# Fitting an antibody to a Bifidobacterium DUF3168 protein

We start with an antibody Fv modelled against a DUF3168 domain-containing protein from Bifidobacterium.

Target sequence: MSRVAELTEQLTERITEAGHGLILQVTTDPSLVKPSPGKVSLVIMPPYIAWDGWELEPNVTFKILAVAGTANTNTRGYDLILEAMDIMHQADVNMATATPVGFDLAGAGTLAAYEITLNPM

Starting design: VH: QVQLVQSGAEVKKPGASVKVSCKASGYTFTDDYMHWVRQAPGQGLEWMGYIEPEEGETSYHQNFKDRVTMTRDTSISTAYMELSRLRSDDTAVYYCARMPTSGGPKGSFDIWGQGTTVTVSS VL: DIVMSQSPSSLSASVGDRVTITCKSSQSLYHKYTGKNDLAWYQQKPGKSPKLLIYWASTRASGVPDRFSGSGSGTDFTLTISSLQPEDFATYYCQQLYGLPTFGQGTKLEIK

Predicted structure:
């Protein structure tokens, strides 16, 4: 299993264990995002990878897309993601930045979302 | 097998209301969105709105927003569309259609009800 | 609303012909996170409900014959029937699902 695959699995397990009740899913496929009132879905995007030297393990910078609720709950959706970030922080997910965005859900309008960049691992 | 079965044809006078039902079977009703689409005689398809059946959240097209109400009863896996203050140009076939959201978003209406003819005549 | 424009409005063809129907949207249907174009194609025969043919612009729905194909991206999309069969005479609709759904006006395919 590659280092990126191991780190992705580790993030998924840690967040899932901490986030039951609020976090509906952790996936690597954005097309699987399911709108669910009162819940947050997390998408672990392909990471940025940087080698300081070819002999060293690379620095892996993940981006997580957090998507909340349904189109009609957009304001509450951003609040749900802030709660999810608190859970991620308590689970030792080392977040660097979070930028509010929209996630267009096919046929159902735009959901509240954040692009969350992690510190290098 | 996934199936949507709608209530029967209705004849109404202008000013009345109509409520069409759509009973779902063969899947978990609360997993997927239910959309309503109408088709006037000889015309194309016109989207009316949707309901998210777990919480009952709705979104309506601007043309119907003041007159349409979409509801559901999750205990019998049934969605409803009610159109009030009917006019003769509301004469159409009304469809319910499922939009899958689980097992990968399909971005489509993959299952449709058989249609309910509503005739509005003076 | 995202406006969907289909061309042609009607079309006459013979069994065995290759048929092309186009659909243009007033804005891009490309979803930057999923990499999919949120466009579907439906077939509707007289007195029947629409039937899903294609979703994500180019993915055939289950049970749809491989003579039906979809292509295009962004704003320009095409439905192709490679060898027309008698059961294919129907009205065809494109639909965007990038936002709240809207349909093209339809293309009626008639037997020549």
């Amino acid at each position: 299993m590659s280092r990126v695959a191991e780190l992705t699995e580790q993030l998924t397990e840690r967040i899932t264990e901490a986030g039951h009740g609020l976090i509906l899913q952790v996936t690597t496929d954005p097309s699987l995002v399911k709108p669910s009132p009162g819940k947050v879905s997390l998408v672990i995007m392909p990471p940025y990878i940087a080698w300081d030297g070819w002999e060293l393990e690379p620095n892996v910078t993940f981006k997580i897309l957090a998507v909340a609720g349904t189109a009609n709950t957009n304001t509450r959706g951003y609040d749900l993601i802030l709660e999810a970030m608190d859970i991620m922080h308590q689970a030792d997910v080392n977040m660097a930045t979070a930028t509010p965005v929209g996630f267009d859900l096919a046929g159902a309008g735009t959901l509240a979302a954040y692009e969350i960049t992690l510190n290098p691992m | 097998q996934v199936q949507l079965v709608q209530s029967g044809a209705e004849v109404k006078k202008p000013g009345a209301s109509v409520k069409v039902s759509c009973k779902a079977s063969g899947y978990t009703f609360t997993d997927d969105y239910m959309h309503w689409v109408r088709q006037a005689p000889g015309q194309g398809l016109e989207w009316m709105g949707y309901i998210e059946p777990e919480e009952g959240e709705t979104s309506y097209h601007q043309n119907f927003k003041d007159r349409v109400t979409m509801t559901r009863d999750t205990s019998i896996s049934t969605a409803y569309m009610e159109l009030s203050r009917l006019r003769s140009d509301d004469t159409a076939v009304y469809y319910c259609a499922r939009m899958p959201t689980s097992g990968g978003p399909k971005g489509s209406f993959d299952i449709w009800g058989q249609g309910t003819t509503v005739t509005v005549s003076s | 609303d995202i406006v969907m424009s289909q061309s042609p409005s009607s079309l006459s063809a013979s069994v065995g012909d290759r048929v092309t129907i186009t659909c243009k949207s007033s804005q891009s249907l490309y979803h930057k996170y999923t990499g999919k174009n949120d466009l579907a194609w439906y077939q509707q025969k007289p007195g029947k409900s629409p039937k899903l043919l294609i979703y994500w612009a180019s993915t055939r729905a289950s049970g749809v014959p491989d003579r039906f194909s979809g292509s295009g991206s962004g704003t320009d999309f095409t439905l192709t029937i490679s060898s027309l069969q008698p059961e294919d005479f129907a009205t065809y609709y494109c639909q965007q699902l990038y936002g709240l759904p809207t349909f093209g006006q339809g293309t009626k395919l008639e037997i020549k």

Numbering runs sequentially along each chain rather than following an antibody scheme. The target's Ala106, Gly107 and Ala108 sit where the two antibody chains meet. The light chain reaches across the strand residues Phe103, Asp104 and Glu115 and the helical Pro30 and Ser31, while the heavy chain covers the loop bearing Lys34, Pro35 and Pro37.

All structures and outcomes here are computed, and none is confirmed by experiment. We compare each step with the baseline, the best design up to that point.

## Around target Ala106 and Gly107

Light-chain Leu97→Ile, in CDR-L3, is computed to be unfavorable. Both residues make a backbone hydrogen bond with target Gly107 and touch Ala106, but only leucine also packs against Gly107. Heavy-chain Met99 loses its contact with Ala106 as well. Branching nearer the backbone may suit this spot less well.

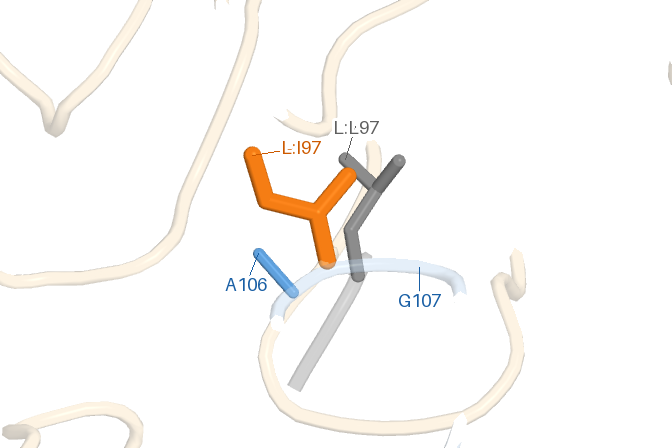
Light-chain Leu97→Ile beside target Ala106 and Gly107, with the old side chain gray, the new one orange and target residues blue. These views use one predicted model apiece and draw its polar contacts as dashes; the text follows the consensus of the predictions, so the two can differ.

Heavy-chain Met99→Leu, in CDR-H3, is expected to enhance affinity and joins the baseline. Leucine rests on target Ala106 and Gly107 just as methionine does, so the differences lie nearby. Heavy-chain His35 gains a hydrogen bond to the Gly107 backbone, and light-chain Asp38 now meets Ala106. Some contacts go, including the backbone bond from light-chain Gly99 to Gly107. Perhaps the more compact side chain lets the target settle differently.

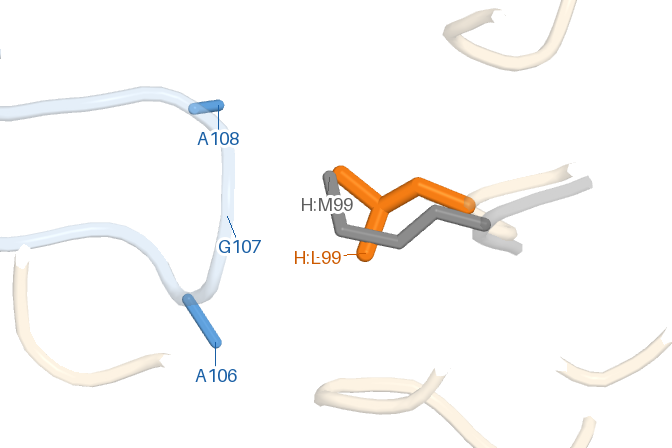
Heavy-chain Met99→Leu with target Ala106, Gly107 and Ala108.

With light-chain Asp38→Ser, in CDR-L1, predicted binding is much weaker. Aspartate lies against target Ala106, and the shorter serine might leave a gap. The variant cannot be placed reliably on the target, however, so that remains a guess.

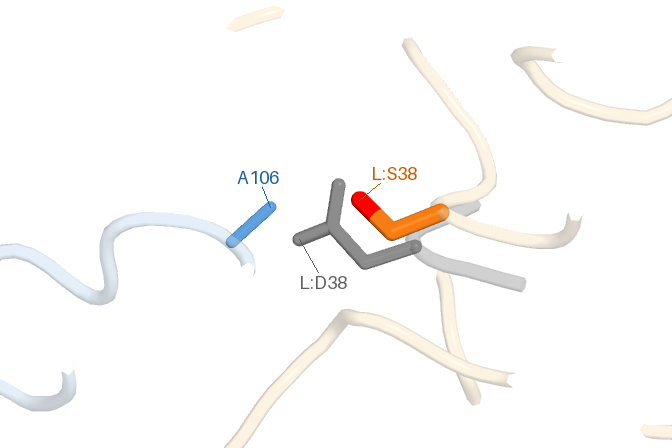
Light-chain Asp38→Ser next to target Ala106.

## Along target Pro30 to Pro37 and the neighboring strands

Heavy-chain Lys106→Arg, in CDR-H3, leaves predicted binding about the same, and lysine stays. Lysine hydrogen-bonds to the backbone of target Ser31 and Val33. Arginine keeps only the Val33 bond but adds packing on Leu105, while light-chain Leu97 loses its packing on target Gly107. The gains and losses may cancel.

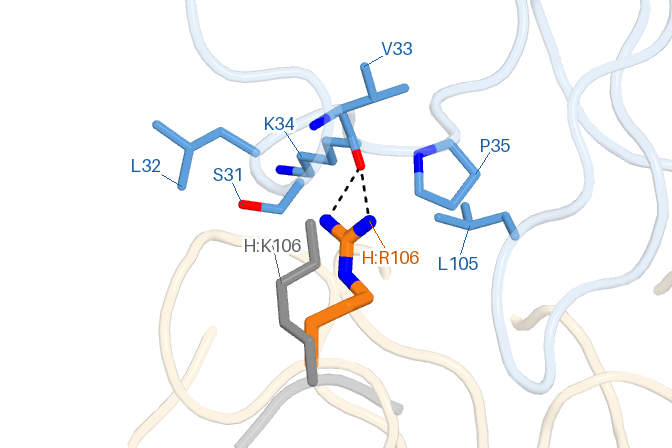
Heavy-chain Lys106→Arg with target Ser31 through Pro35 and Leu105.

Heavy-chain Glu55→Leu, in CDR-H2, is computed to be roughly neutral and is not kept. Either side chain leans on target Pro37, which suggests that this contact needs some carbon surface and has little use for the charge.

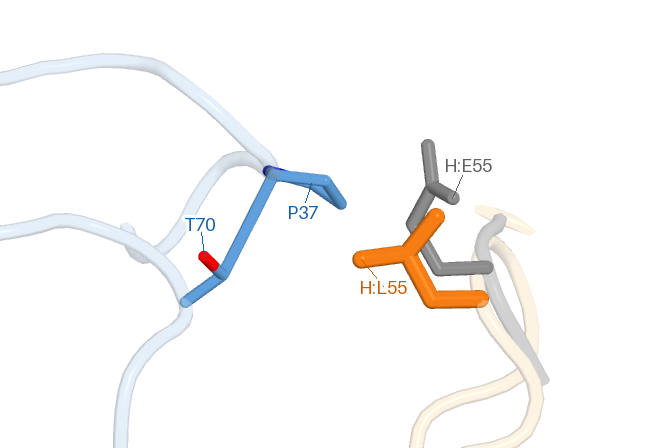
Heavy-chain Glu55→Leu near target Pro37 and Thr70.

Light-chain Tyr33→Phe, in CDR-L1, underperforms badly in silico. Tyrosine lies against target Leu65, Phe103 and Glu115 and hydrogen-bonds to Glu115. Phenylalanine lacks only the hydroxyl, yet gives no trustworthy model of the complex. We can infer that the polar tip helps anchor the ring on these strands.

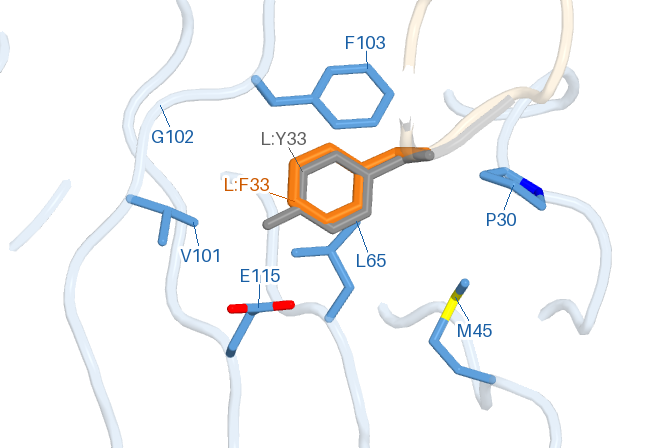
Light-chain Tyr33→Phe among target residues including Leu65, Phe103 and Glu115.

Next door, light-chain Thr34→Gln is expected to reduce affinity sharply. Threonine nestles against the target helix at Pro30 and Ser31. Glutamine may be too long for that space, though the variant's placement is too uncertain to tell.

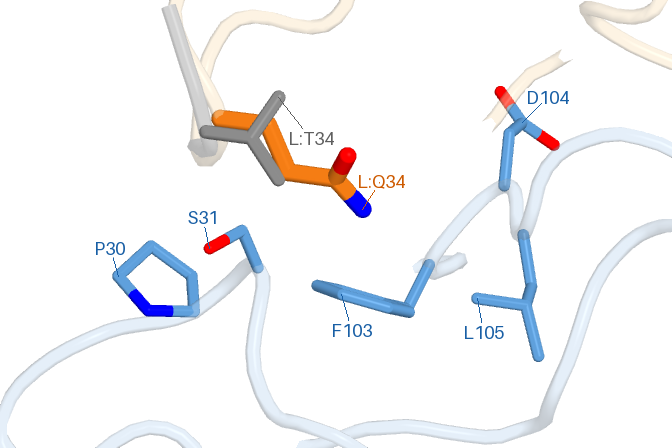
Light-chain Thr34→Gln with target Pro30, Ser31 and Phe103 through Leu105.

## From target Asp104 to Ala108

Heavy-chain Tyr50→Gly + heavy-chain Glu52→Asp + light-chain His31→Phe is far inferior by the score. In the baseline's CDR-H2, Tyr50 covers target Ala108 and Glu52 grazes Pro37 and Thr70. In CDR-L1, His31 contacts target Phe103 and Asp104 and hydrogen-bonds to the Asp104 backbone. Glycine removes a ring and phenylalanine cannot make that bond, but with simultaneous mutations and no dependable structure, we cannot assign blame.

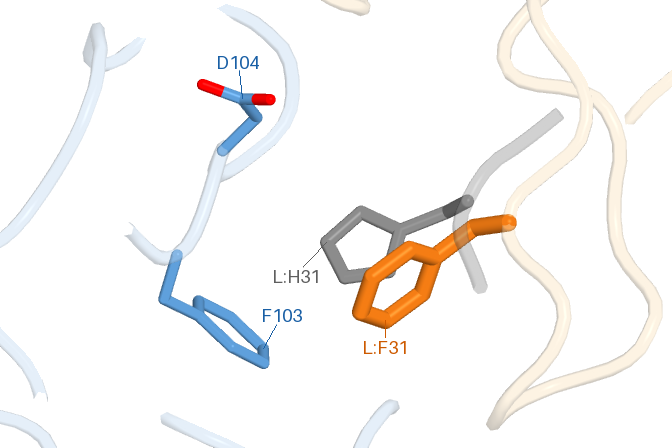
Light-chain His31→Phe beside target Phe103 and Asp104, with the variant laid onto the earlier design's pose.

Predicted binding is weaker for heavy-chain Glu55→Asp + heavy-chain Ser102→Ile + light-chain Leu97→Ala. Asp55 still touches target Pro37 and adds a hydrogen bond to Thr70, and Ile102 in CDR-H3 meets target Lys34 as serine does. Ala97 keeps its backbone bond but stops packing on target Gly107. Nearby, the contacts gained with heavy-chain Leu99 disappear and some older ones return. The lost Gly107 packing echoes light-chain Leu97→Ile, although this step isolates no cause.

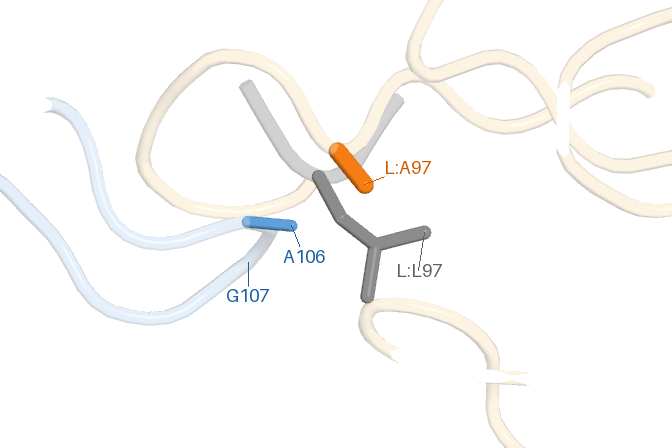
Light-chain Leu97→Ala with target Ala106 and Gly107.

Light-chain His31→Asn outperforms the baseline in silico and is carried forward. Asparagine gives up histidine's packing on target Phe103 and Asp104 but preserves the hydrogen bond to the Asp104 backbone. Across the interface, heavy-chain Ser102 gains a hydrogen bond to target Lys34. The polar group seems to matter more than a ring here, a reading consistent with the step that included phenylalanine.

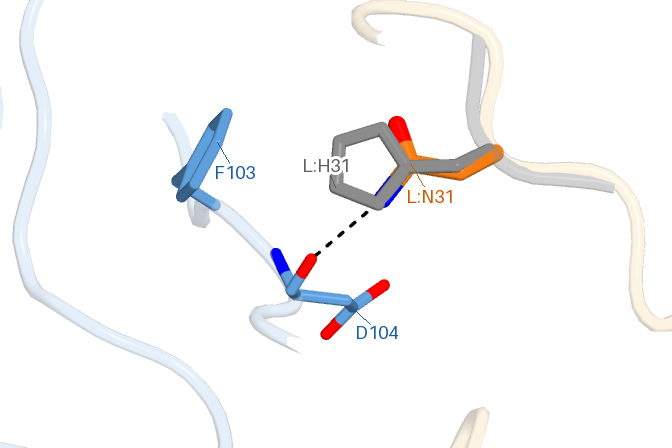
Light-chain His31→Asn with target Phe103 and Asp104.

## Between the target's Pro35 and Ala106 loops

Heavy-chain Tyr33→Phe + heavy-chain Thr101→Tyr + light-chain Tyr98→Ile is computed to be favorable, and all three enter the baseline. In CDR-H1, Phe33 keeps the packing on target Pro35 and Ala108. In CDR-H3, where threonine touches only Pro35, Tyr101 spans target Lys34, Pro35 and Leu105 and hydrogen-bonds to the Ala106 backbone. In CDR-L3, Ile98 loses tyrosine's hydrogen bond to target Asp104 and only brushes that residue.

Surrounding contacts shift too: light-chain Pro101 meets target Gly107 as heavy-chain His35 lets go of it, and light-chain Asp38 leaves Ala106. Tyr101 bridging the two loops is a plausible source of the gain, but the credit belongs to the set.

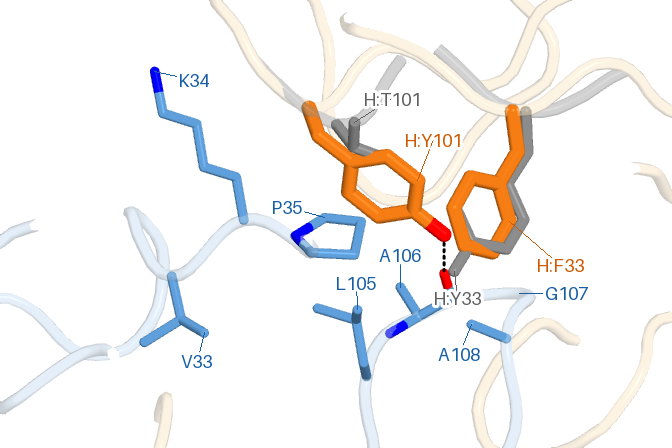
Heavy-chain Thr101→Tyr + heavy-chain Tyr33→Phe with target Val33 through Pro35 and Leu105 through Ala108.

Heavy-chain Lys106→Ala is about level by the score, so the baseline stands. Lysine here hydrogen-bonds to the backbone of target Ser31 and Val33 and packs against Ser31 and Leu32, whereas alanine scarcely reaches Ser31. The contacts do not explain why that loss costs so little.

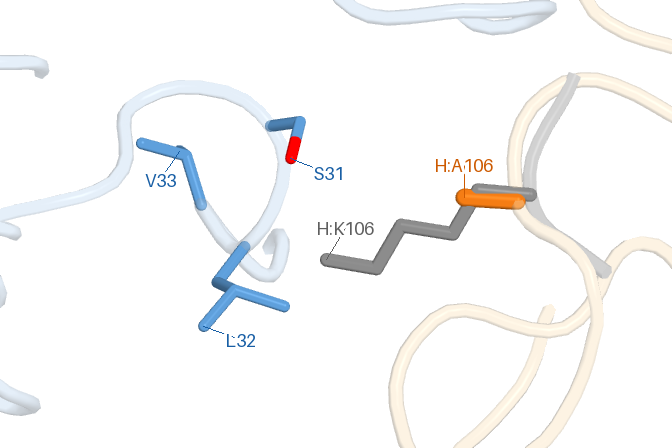
Heavy-chain Lys106→Ala beside target Ser31, Leu32 and Val33.

Heavy-chain Leu99→His is expected to reduce affinity greatly. Leucine now packs only on target Gly107, while histidine also touches Ala106 and hydrogen-bonds to its backbone. Meanwhile, heavy-chain Phe33 loses target Ala108, and heavy-chain Lys106 loses its bond to Ser31. A rigid, polar ring may be costly to bury where aliphatic methionine and leucine both fit.

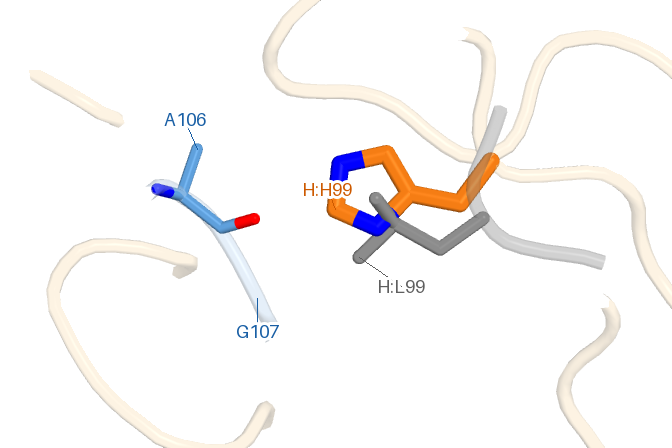
Heavy-chain Leu99→His with target Ala106 and Gly107.

Heavy-chain Glu52→Lys + heavy-chain Gly107→Lys + light-chain Ile98→Val is computed to be strongly unfavorable. Lys52 trades glutamate's packing on target Pro37 for packing and a backbone hydrogen bond at Pro35. In CDR-H3, where glycine hardly meets target Ala106, Lys107 packs against it and bonds to the Ser31 backbone. Val98 makes fuller contact with target Asp104.

Other contacts appear, including a salt bridge from light-chain Lys32 to target Glu115, but heavy-chain Tyr50 loses its hydrogen bond to the Ala108 backbone and heavy-chain Lys106 leaves Ser31. Added positive charge near target Lys34 could be a liability, though the contacts alone do not account for the drop.

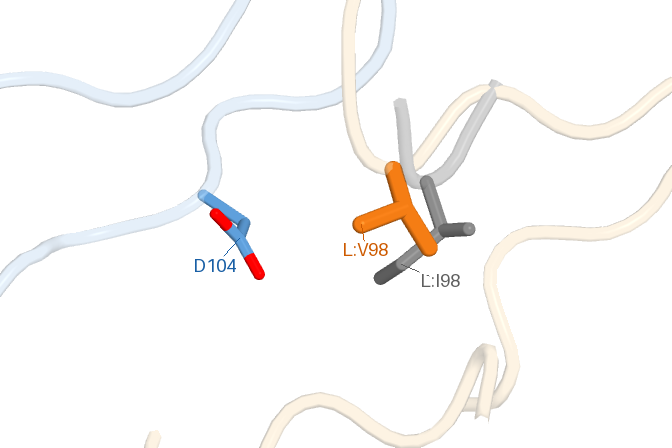
Light-chain Ile98→Val beside target Asp104.

## The whole interface

The best design carries heavy-chain Tyr33→Phe + Met99→Leu + Thr101→Tyr and light-chain His31→Asn + Tyr98→Ile. Its predicted binding is far stronger than that of the starting design, and its interface is modelled with confidence.

Final design: VH: QVQLVQSGAEVKKPGASVKVSCKASGYTFTDDFMHWVRQAPGQGLEWMGYIEPEEGETSYHQNFKDRVTMTRDTSISTAYMELSRLRSDDTAVYYCARLPYSGGPKGSFDIWGQGTTVTVSS VL: DIVMSQSPSSLSASVGDRVTITCKSSQSLYNKYTGKNDLAWYQQKPGKSPKLLIYWASTRASGVPDRFSGSGSGTDFTLTISSLQPEDFATYYCQQLIGLPTFGQGTKLEIK

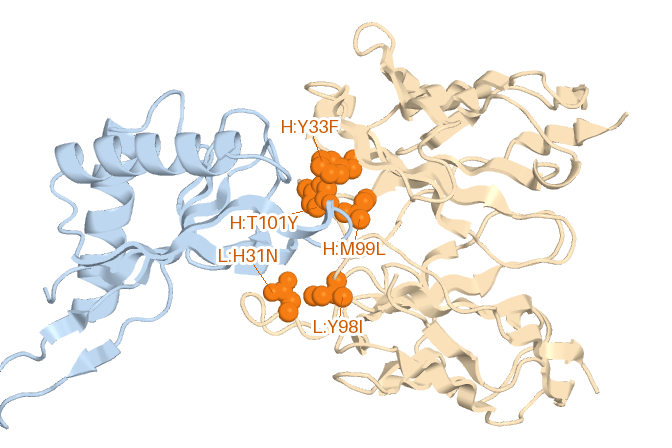
The whole final complex, with the target pale blue, the binder pale orange and side chains that differ from the start as orange spheres.

So what does this target want? Around its Ala106 to Ala108, where side chains are small and the backbone is accessible, the predictions favor leucine at heavy-chain 99 and light-chain 97. The best model flanks these with aromatic rings at heavy-chain 33 and 50, and its heavy-chain Tyr101 links this region to the target's Pro35 loop.

Along the target's strands and helix, the predictions favor specific polar residues on the light chain: Asn31 for the Asp104 backbone, Tyr33 with its hydroxyl for Glu115, and compact Thr34 against Pro30 and Ser31. They also prefer aspartate to serine at light-chain 38. Heavy-chain 55 and 106 appear tolerant of change.

The predictions argue against histidine at heavy-chain 99, removing the hydroxyl of light-chain Tyr33, glutamine at light-chain 34 and, more tentatively, extra lysines at heavy-chain 52 and 107. They favor side chains whose shape and polarity suit the site, since added contacts alone do not ensure stronger predicted binding.